# Substitutions in a minibinder against a Lebetimonas STAS domain-containing protein

The target was a STAS domain-containing protein from an unclassified Lebetimonas.

Target sequence (possibly a single domain): MGVLKSYTGKKVLIRPQGFLDSQNASLIITPQDINNFINRKIKYVSIDFGKIISVNISGMRFLNDIFERLYKNNIECAIFSANKQIVDISLRIENRYFNIYENEEVEKLFTSEEIITKDIYICCIKFNNF

Starting binder: SHAFRVALRDGLNSGNQRTYRIYERGQAAKAAGKTELNKAIKAEYDVEYAKHKQEIKDIVDKGKAELKAQQ

The two are predicted to dock like this:
Amino acid sequence: MGVLKSYTGKKVLIRPQGFLDSQNASLIITPQDINNFINRKIKYVSIDFGKIISVNISGMRFLNDIFERLYKNNIECAIFSANKQIVDISLRIENRYFNIYENEEVEKLFTSEEIITKDIYICCIKFNNF
Amino acid sequence: SHAFRVALRDGLNSGNQRTYRIYERGQAAKAAGKTELNKAIKAEYDVEYAKHKQEIKDIVDKGKAELKAQQ
């Protein structure tokens, strides 16, 4: 599975597709990618989940272990555009090392200096249909 | 700026998790047909969601004040 990675300044944007499990999570961010991010002094790594159909908990936990390694190297991690099922699974992870944003527009707000000038209540996830 | 972003990330993660847990209980009550319990959980959710929004507002307001103080 090829994974497109785009570098812009100190930000990396990753756009995987298909299914995420513990076997293919390392294909999204490889050990070589981690070394590259550290050597380039990357500050932000964000993954577009818009084309991820489904995940399982072991896949998200493995990805979170990768995010923990990045966090310990002062790299802020996030996912965006995840469907509701994937958000559910992500919120079950107790020690999350990534933020969850609704879409790319919101993610760009957090990876720029504009965040202080914006009302960001849209990042508070609203659950409906009680 | 780094401390601000860490505080914001932590606040969003914590509040989203707390409100999701309440929502989960609401969905279980709804699935069990327990209408009055579901209503009580919804009220709890509304209070907690409002708290979450206020916590985020406070973090952002602090960040704005810190930026202004650097002028």

All structures and binding outcomes described here came from computation rather than experiment.

## 1. R5Q

Arg5, in the binder's first helix, hydrogen-bonded to target Tyr44 and the backbone of Phe110 and Ser112. Weaker binding was computed for R5Q, so the starting design remained the incumbent, the best so far. The variant could not be placed reliably; the shorter, neutral glutamine probably could not span these partners.

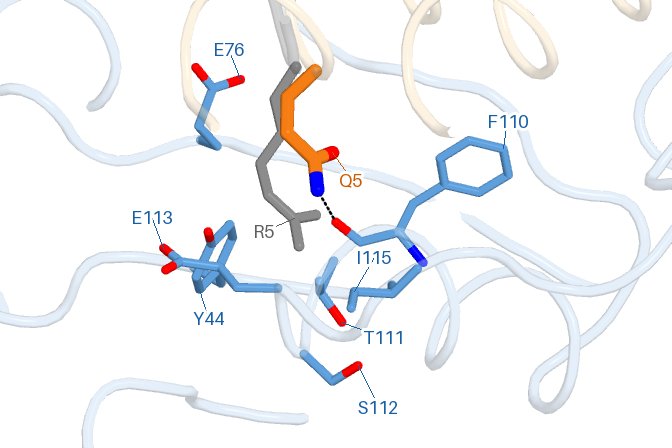
R5Q near target Tyr44, Phe110 and Ser112, with the old side chain gray, the new one orange and target residues blue. Only one of the repeated predictions is pictured each time, with dashes for its possible hydrogen bonds; the text counts only contacts that most of the models share.

## 2. N38W

Asn38, in the binder's second helix, lay against target Phe130. Compared with the incumbent, N38W produced looser predicted binding. No dependable pose emerged, but the bulky indole may have crowded the target's terminal residue.

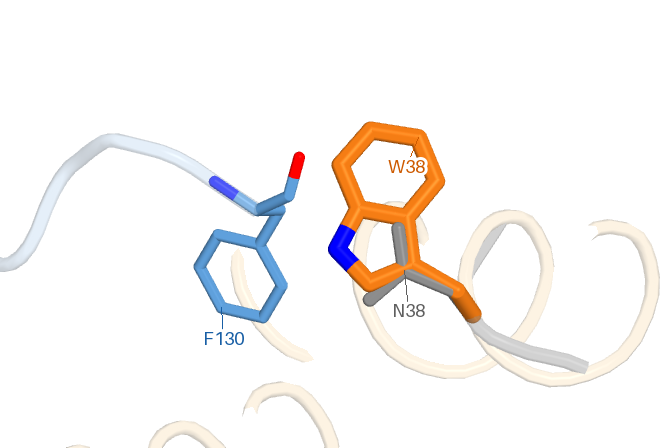
N38W beside target Phe130, overlaid on the earlier pose.

## 3. R21M/N38R/Y49H

Binder Arg21 grazed target Leu91 and Arg92, and Asn38 touched target Phe130. Binder Tyr49 rested on target Cys124 and Lys126, hydrogen-bonding to the Cys124 backbone. As a result of R21M/N38R/Y49H, predicted affinity was lost. The binding mode was uncertain. Histidine may have been too short to keep the backbone bond, although no substitution was isolated.

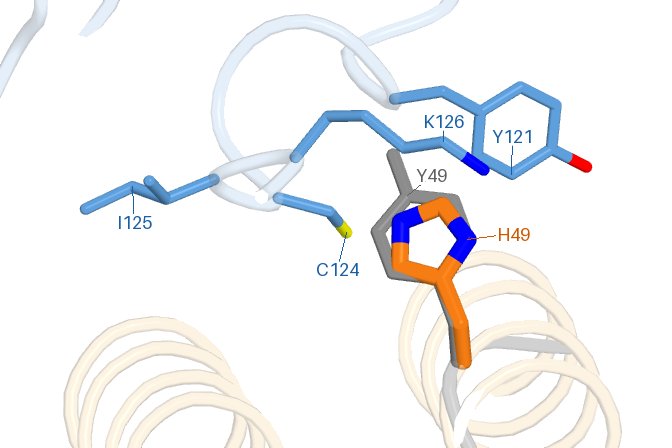
Y49H near target Cys124 and Lys126, overlaid on the earlier pose.

## 4. S1N/N38D/Y49R

This step again replaced the binder residues touching target Phe130 and Cys124, along with Ser1, which had no consistent partner. The S1N/N38D/Y49R variant lost modelled affinity. It had no well-defined pose. An arginine near target Lys126 could have been repelled, but the other changes may also have mattered.

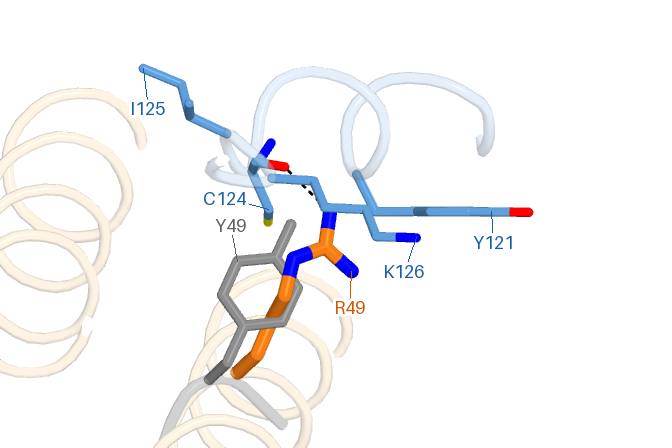
Y49R near target Cys124 and Lys126.

## 5. A31G

Binder Ala31, in the first helix, made no lasting contact with the target. A31G was predicted to impair binding. The complex was poorly defined, and contacts offered no explanation; glycine's flexibility may have destabilized the helix.

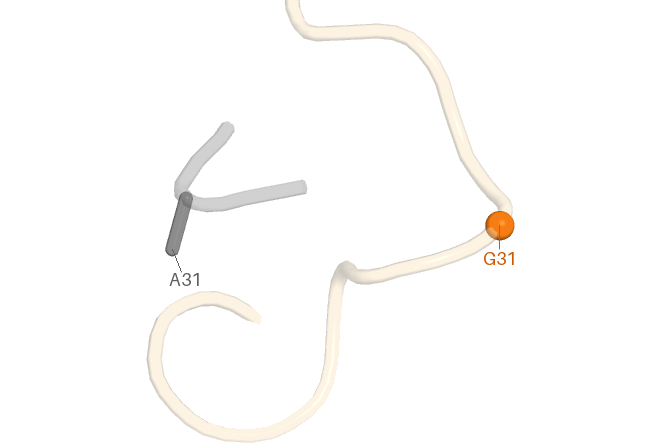
A31G overlaid on the earlier pose, with no target residue close enough to draw.

## 6. L8E

Binder Leu8 sat against target Phe110, Ile115 and Ile120. The calculation for L8E gave weaker binding. No trustworthy placement was found, plausibly because burying a carboxylate in this hydrophobic patch was costly.

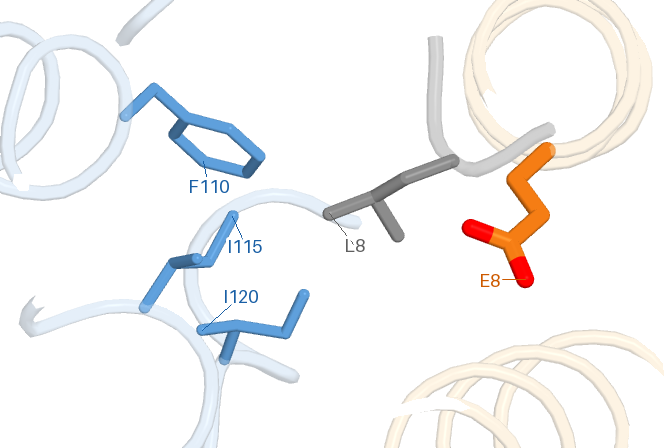
L8E near target Phe110, Ile115 and Ile120, overlaid on the earlier pose.

## 7. R9E/G26D/H52F

In the binder, Arg9 contacted target Tyr71 and Asn99, Gly26 brushed target Phe130, and His52 met target Cys124. Relative to the incumbent, R9E/G26D/H52F produced looser computed binding. The new contacts were unresolved. A negative charge near target Glu76 was one possible cause, inseparable from the other two changes.

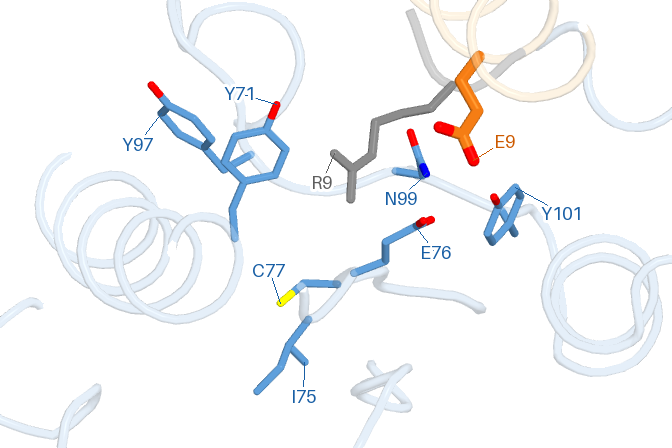
R9E near target Tyr71, Glu76 and Asn99.

## 8. K64R

Binder Lys64, late in the second helix, leaned on target Ile116. With K64R, predicted affinity was essentially neither gained nor lost, and the substitution was not kept. Arginine retained that contact and added hydrogen bonds to the backbone of target Ile116 and Lys118. These perhaps only replaced bonds to water.

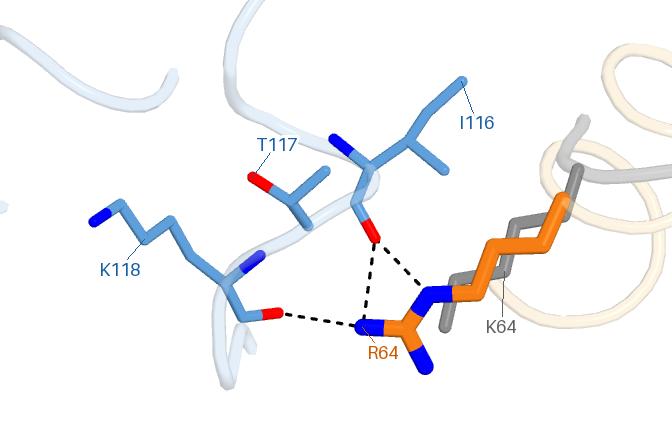
K64R beside target Ile116, Thr117 and Lys118.

## 9. S1E/Y45Q/K57L

Binder Tyr45 packed against target Phe127 and Phe130 and hydrogen-bonded to the Phe127 backbone; binder Ser1 and Lys57 lacked regular partners. The S1E/Y45Q/K57L variant lost predicted affinity. Its pose was uncertain. Removal of the aromatic ring was a likely contributor, though it was not tested alone.

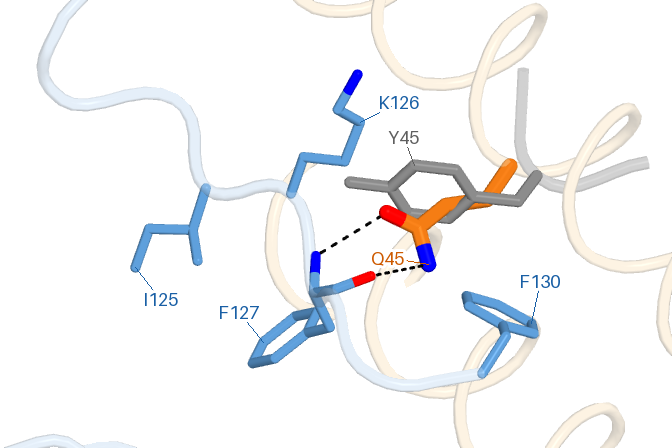
Y45Q near target Phe127 and Phe130.

## 10. R9W

Binder Arg9, which lay against target Tyr71 and Asn99, was now replaced on its own. R9W was a predicted improvement and became the incumbent. Tryptophan kept both partners and added target Glu76, Tyr97 and Phe98, suggesting that a broad, neutral ring filled this site better than a charged chain.

Nearby, binder Arg5 gained packing against target Tyr44 and a salt bridge to Glu76, and binder Asn13 gained a hydrogen bond to the target's Arg96 backbone. Binder Leu12 and Tyr20 lost their packing against target Cys124 and Asp88, respectively.

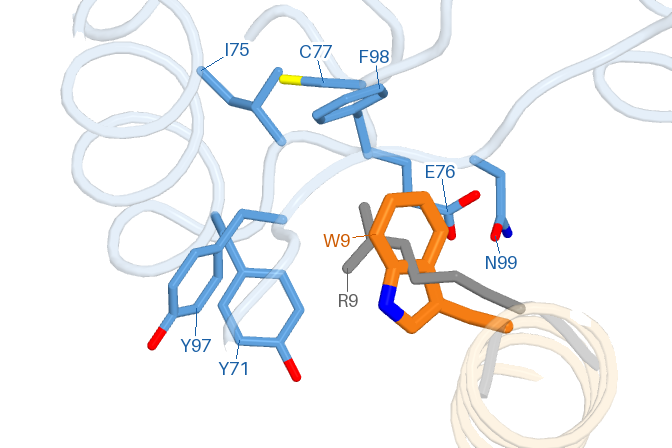
R9W among target Tyr71, Glu76, Tyr97, Phe98 and Asn99.

## 11. Y20L

Binder Tyr20, in the first helix, contacted target Leu91, Arg92 and Phe127. Much weaker binding was computed for Y20L. The variant had no reliable pose. Hydrophobicity alone appeared insufficient, since leucine lacks tyrosine's reach, flat face and hydroxyl.

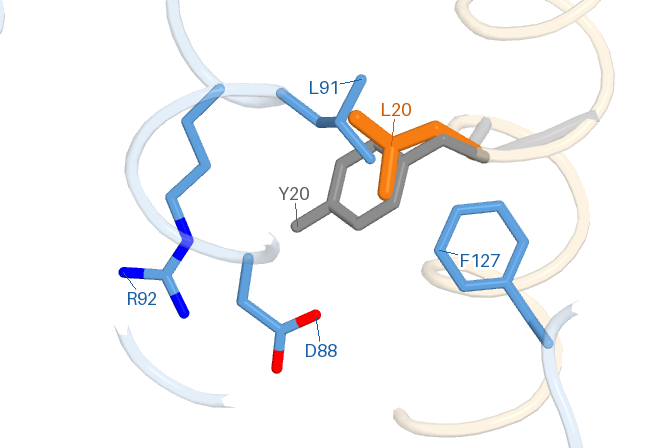
Y20L near target Leu91, Arg92 and Phe127, overlaid on the earlier pose.

## 12. R5A

Binder Arg5 now paired with target Glu76 and hydrogen-bonded to target Tyr44 and the Phe110 backbone. Against the incumbent, R5A produced far looser predicted binding. No convincing complex was obtained. Like glutamine earlier, alanine presumably lacked the length and charge to sustain this network.

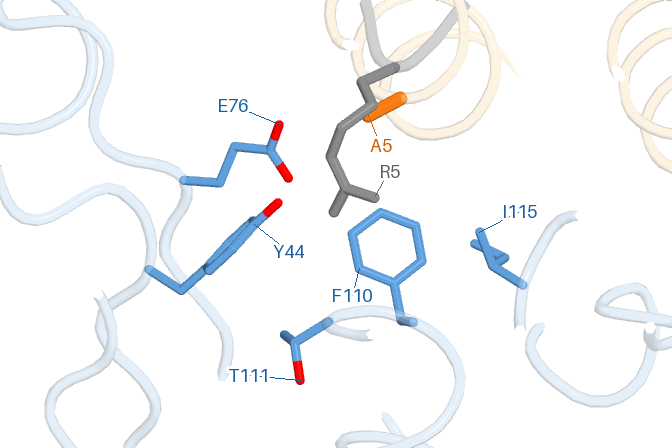
R5A near target Tyr44, Glu76 and Phe110, overlaid on the earlier pose.

## 13. G63Y

Binder Gly63, in the second helix, had no persistent target contact. As a result of G63Y, predicted affinity was gained, and the substitution was carried forward with R9W. Tyrosine had no persistent partner either, so contacts did not explain the gain. Replacing glycine may have steadied the helix.

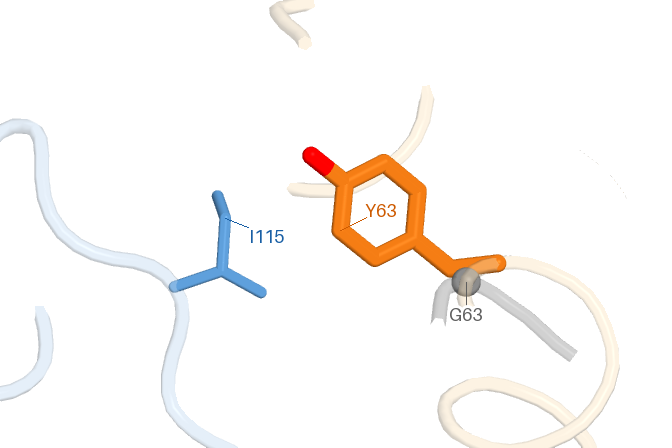
G63Y near target Ile115.

## 14. T19E/Y45F/Y49W

Binder Thr19 lightly touched target Ile125 and Phe127, while binder Tyr45 and Tyr49 hydrogen-bonded to the target backbone at Phe127 and Cys124, respectively. The T19E/Y45F/Y49W variant lost a great deal of modelled affinity.

In the binder, Phe45 kept its aromatic packing without the hydrogen bond, Trp49 merely skimmed target Ile122, and Glu19 stayed peripheral. Other contacts shifted, with binder Leu12 exchanging target Cys123 for Tyr101. Losing both hydroxyls may have loosened the target's C-terminal loop, but individual effects were not separated.

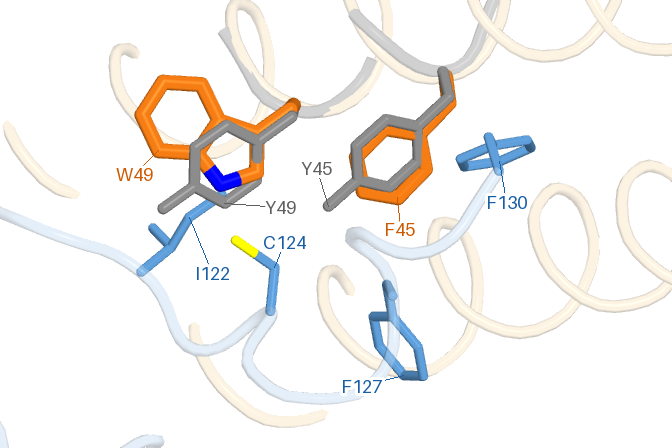
Y49W and Y45F near target Ile122, Cys124, Phe127 and Phe130, with the old binder overlaid on the new pose.

## 15. H2R/K51R/K53I

Binder His2 and Lys51 had no stable partners, whereas Lys53 lay against target Tyr121 and Cys124. H2R/K51R/K53I was a large predicted improvement, and all three substitutions entered the incumbent.

Binder Arg2 formed a salt bridge with target Glu76 and a hydrogen bond to the Asn74 backbone. Binder Ile53 kept lysine's partners, and Arg51 remained unengaged. Binder Trp9 left target Tyr71 and gained Val106, Leu109 and Cys123, while binder Arg5 lost its hydrogen bond to target Tyr44 and binder Leu8 lost target Phe110. The added charge pair and more hydrophobic packing could both have helped; no single substitution could be credited.

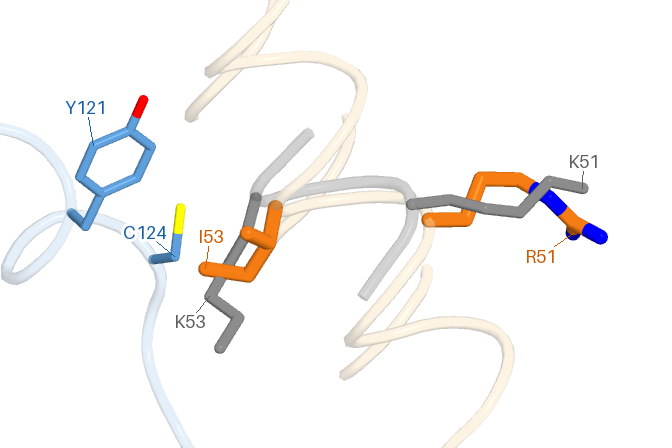
K53I and K51R, with target Tyr121 and Cys124.

## 16. R2K/L12V/I53F

In the binder, Arg2 engaged target Asn74 and Glu76, Leu12 touched target Ile120 and Cys123, and Ile53 met target Tyr121 and Cys124. Far weaker binding was computed for R2K/L12V/I53F, and the incumbent stood. The variant could not be positioned with confidence. Each change preserved charge or hydrophobicity, which suggested that side-chain shape or hydrogen-bonding geometry mattered at one or more sites.

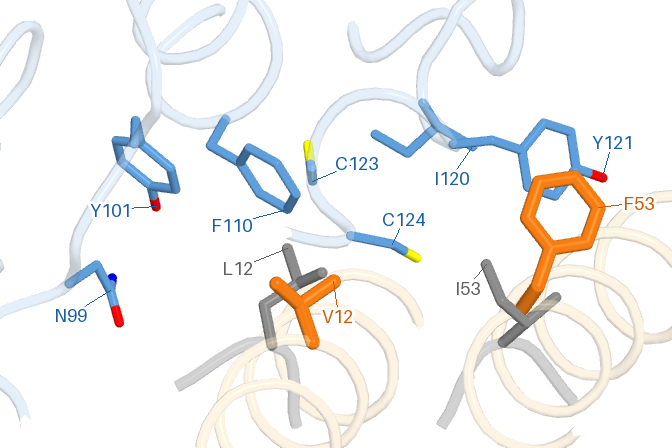
L12V and I53F near target Ile120, Tyr121, Cys123 and Cys124.

## Final design and target preferences

The best design came from step 15 and carried H2R/R9W/K51R/K53I/G63Y. It was predicted to bind far more tightly than the starting binder, with a confidently modelled interface.

Final binder: SRAFRVALWDGLNSGNQRTYRIYERGQAAKAAGKTELNKAIKAEYDVEYARHIQEIKDIVDKYKAELKAQQ

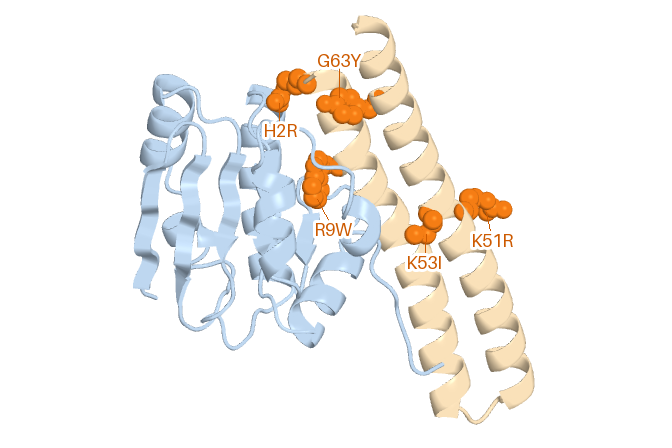
The final complex, with the target pale blue, the binder pale orange and side chains that differ from the start as orange spheres.

Along the binder's first helix, the predictions favored arginines at positions 2 and 5, both paired with target Glu76, with the more direct evidence for Arg5. They favored tryptophan at position 9, which ended against target Val106, Leu109, Phe110 and Cys123, flanked by leucines at binder positions 8 and 12. Binder Tyr20 supplied an aromatic face for target Leu91, Arg92 and Phe127. The amides of binder Asn13, Asn16 and Gln17 bonded to the target backbone but were never varied.

Along the second helix, the favored design held the target's C-terminal loop with tyrosines at positions 45 and 49, combining packing with backbone hydrogen bonds, and with isoleucine at 53. These positions were changed only in combinations. The predictions disfavored shortening binder Arg5, an acid at position 8, leucine at 20, glycine at 31 and a bulky ring at 38.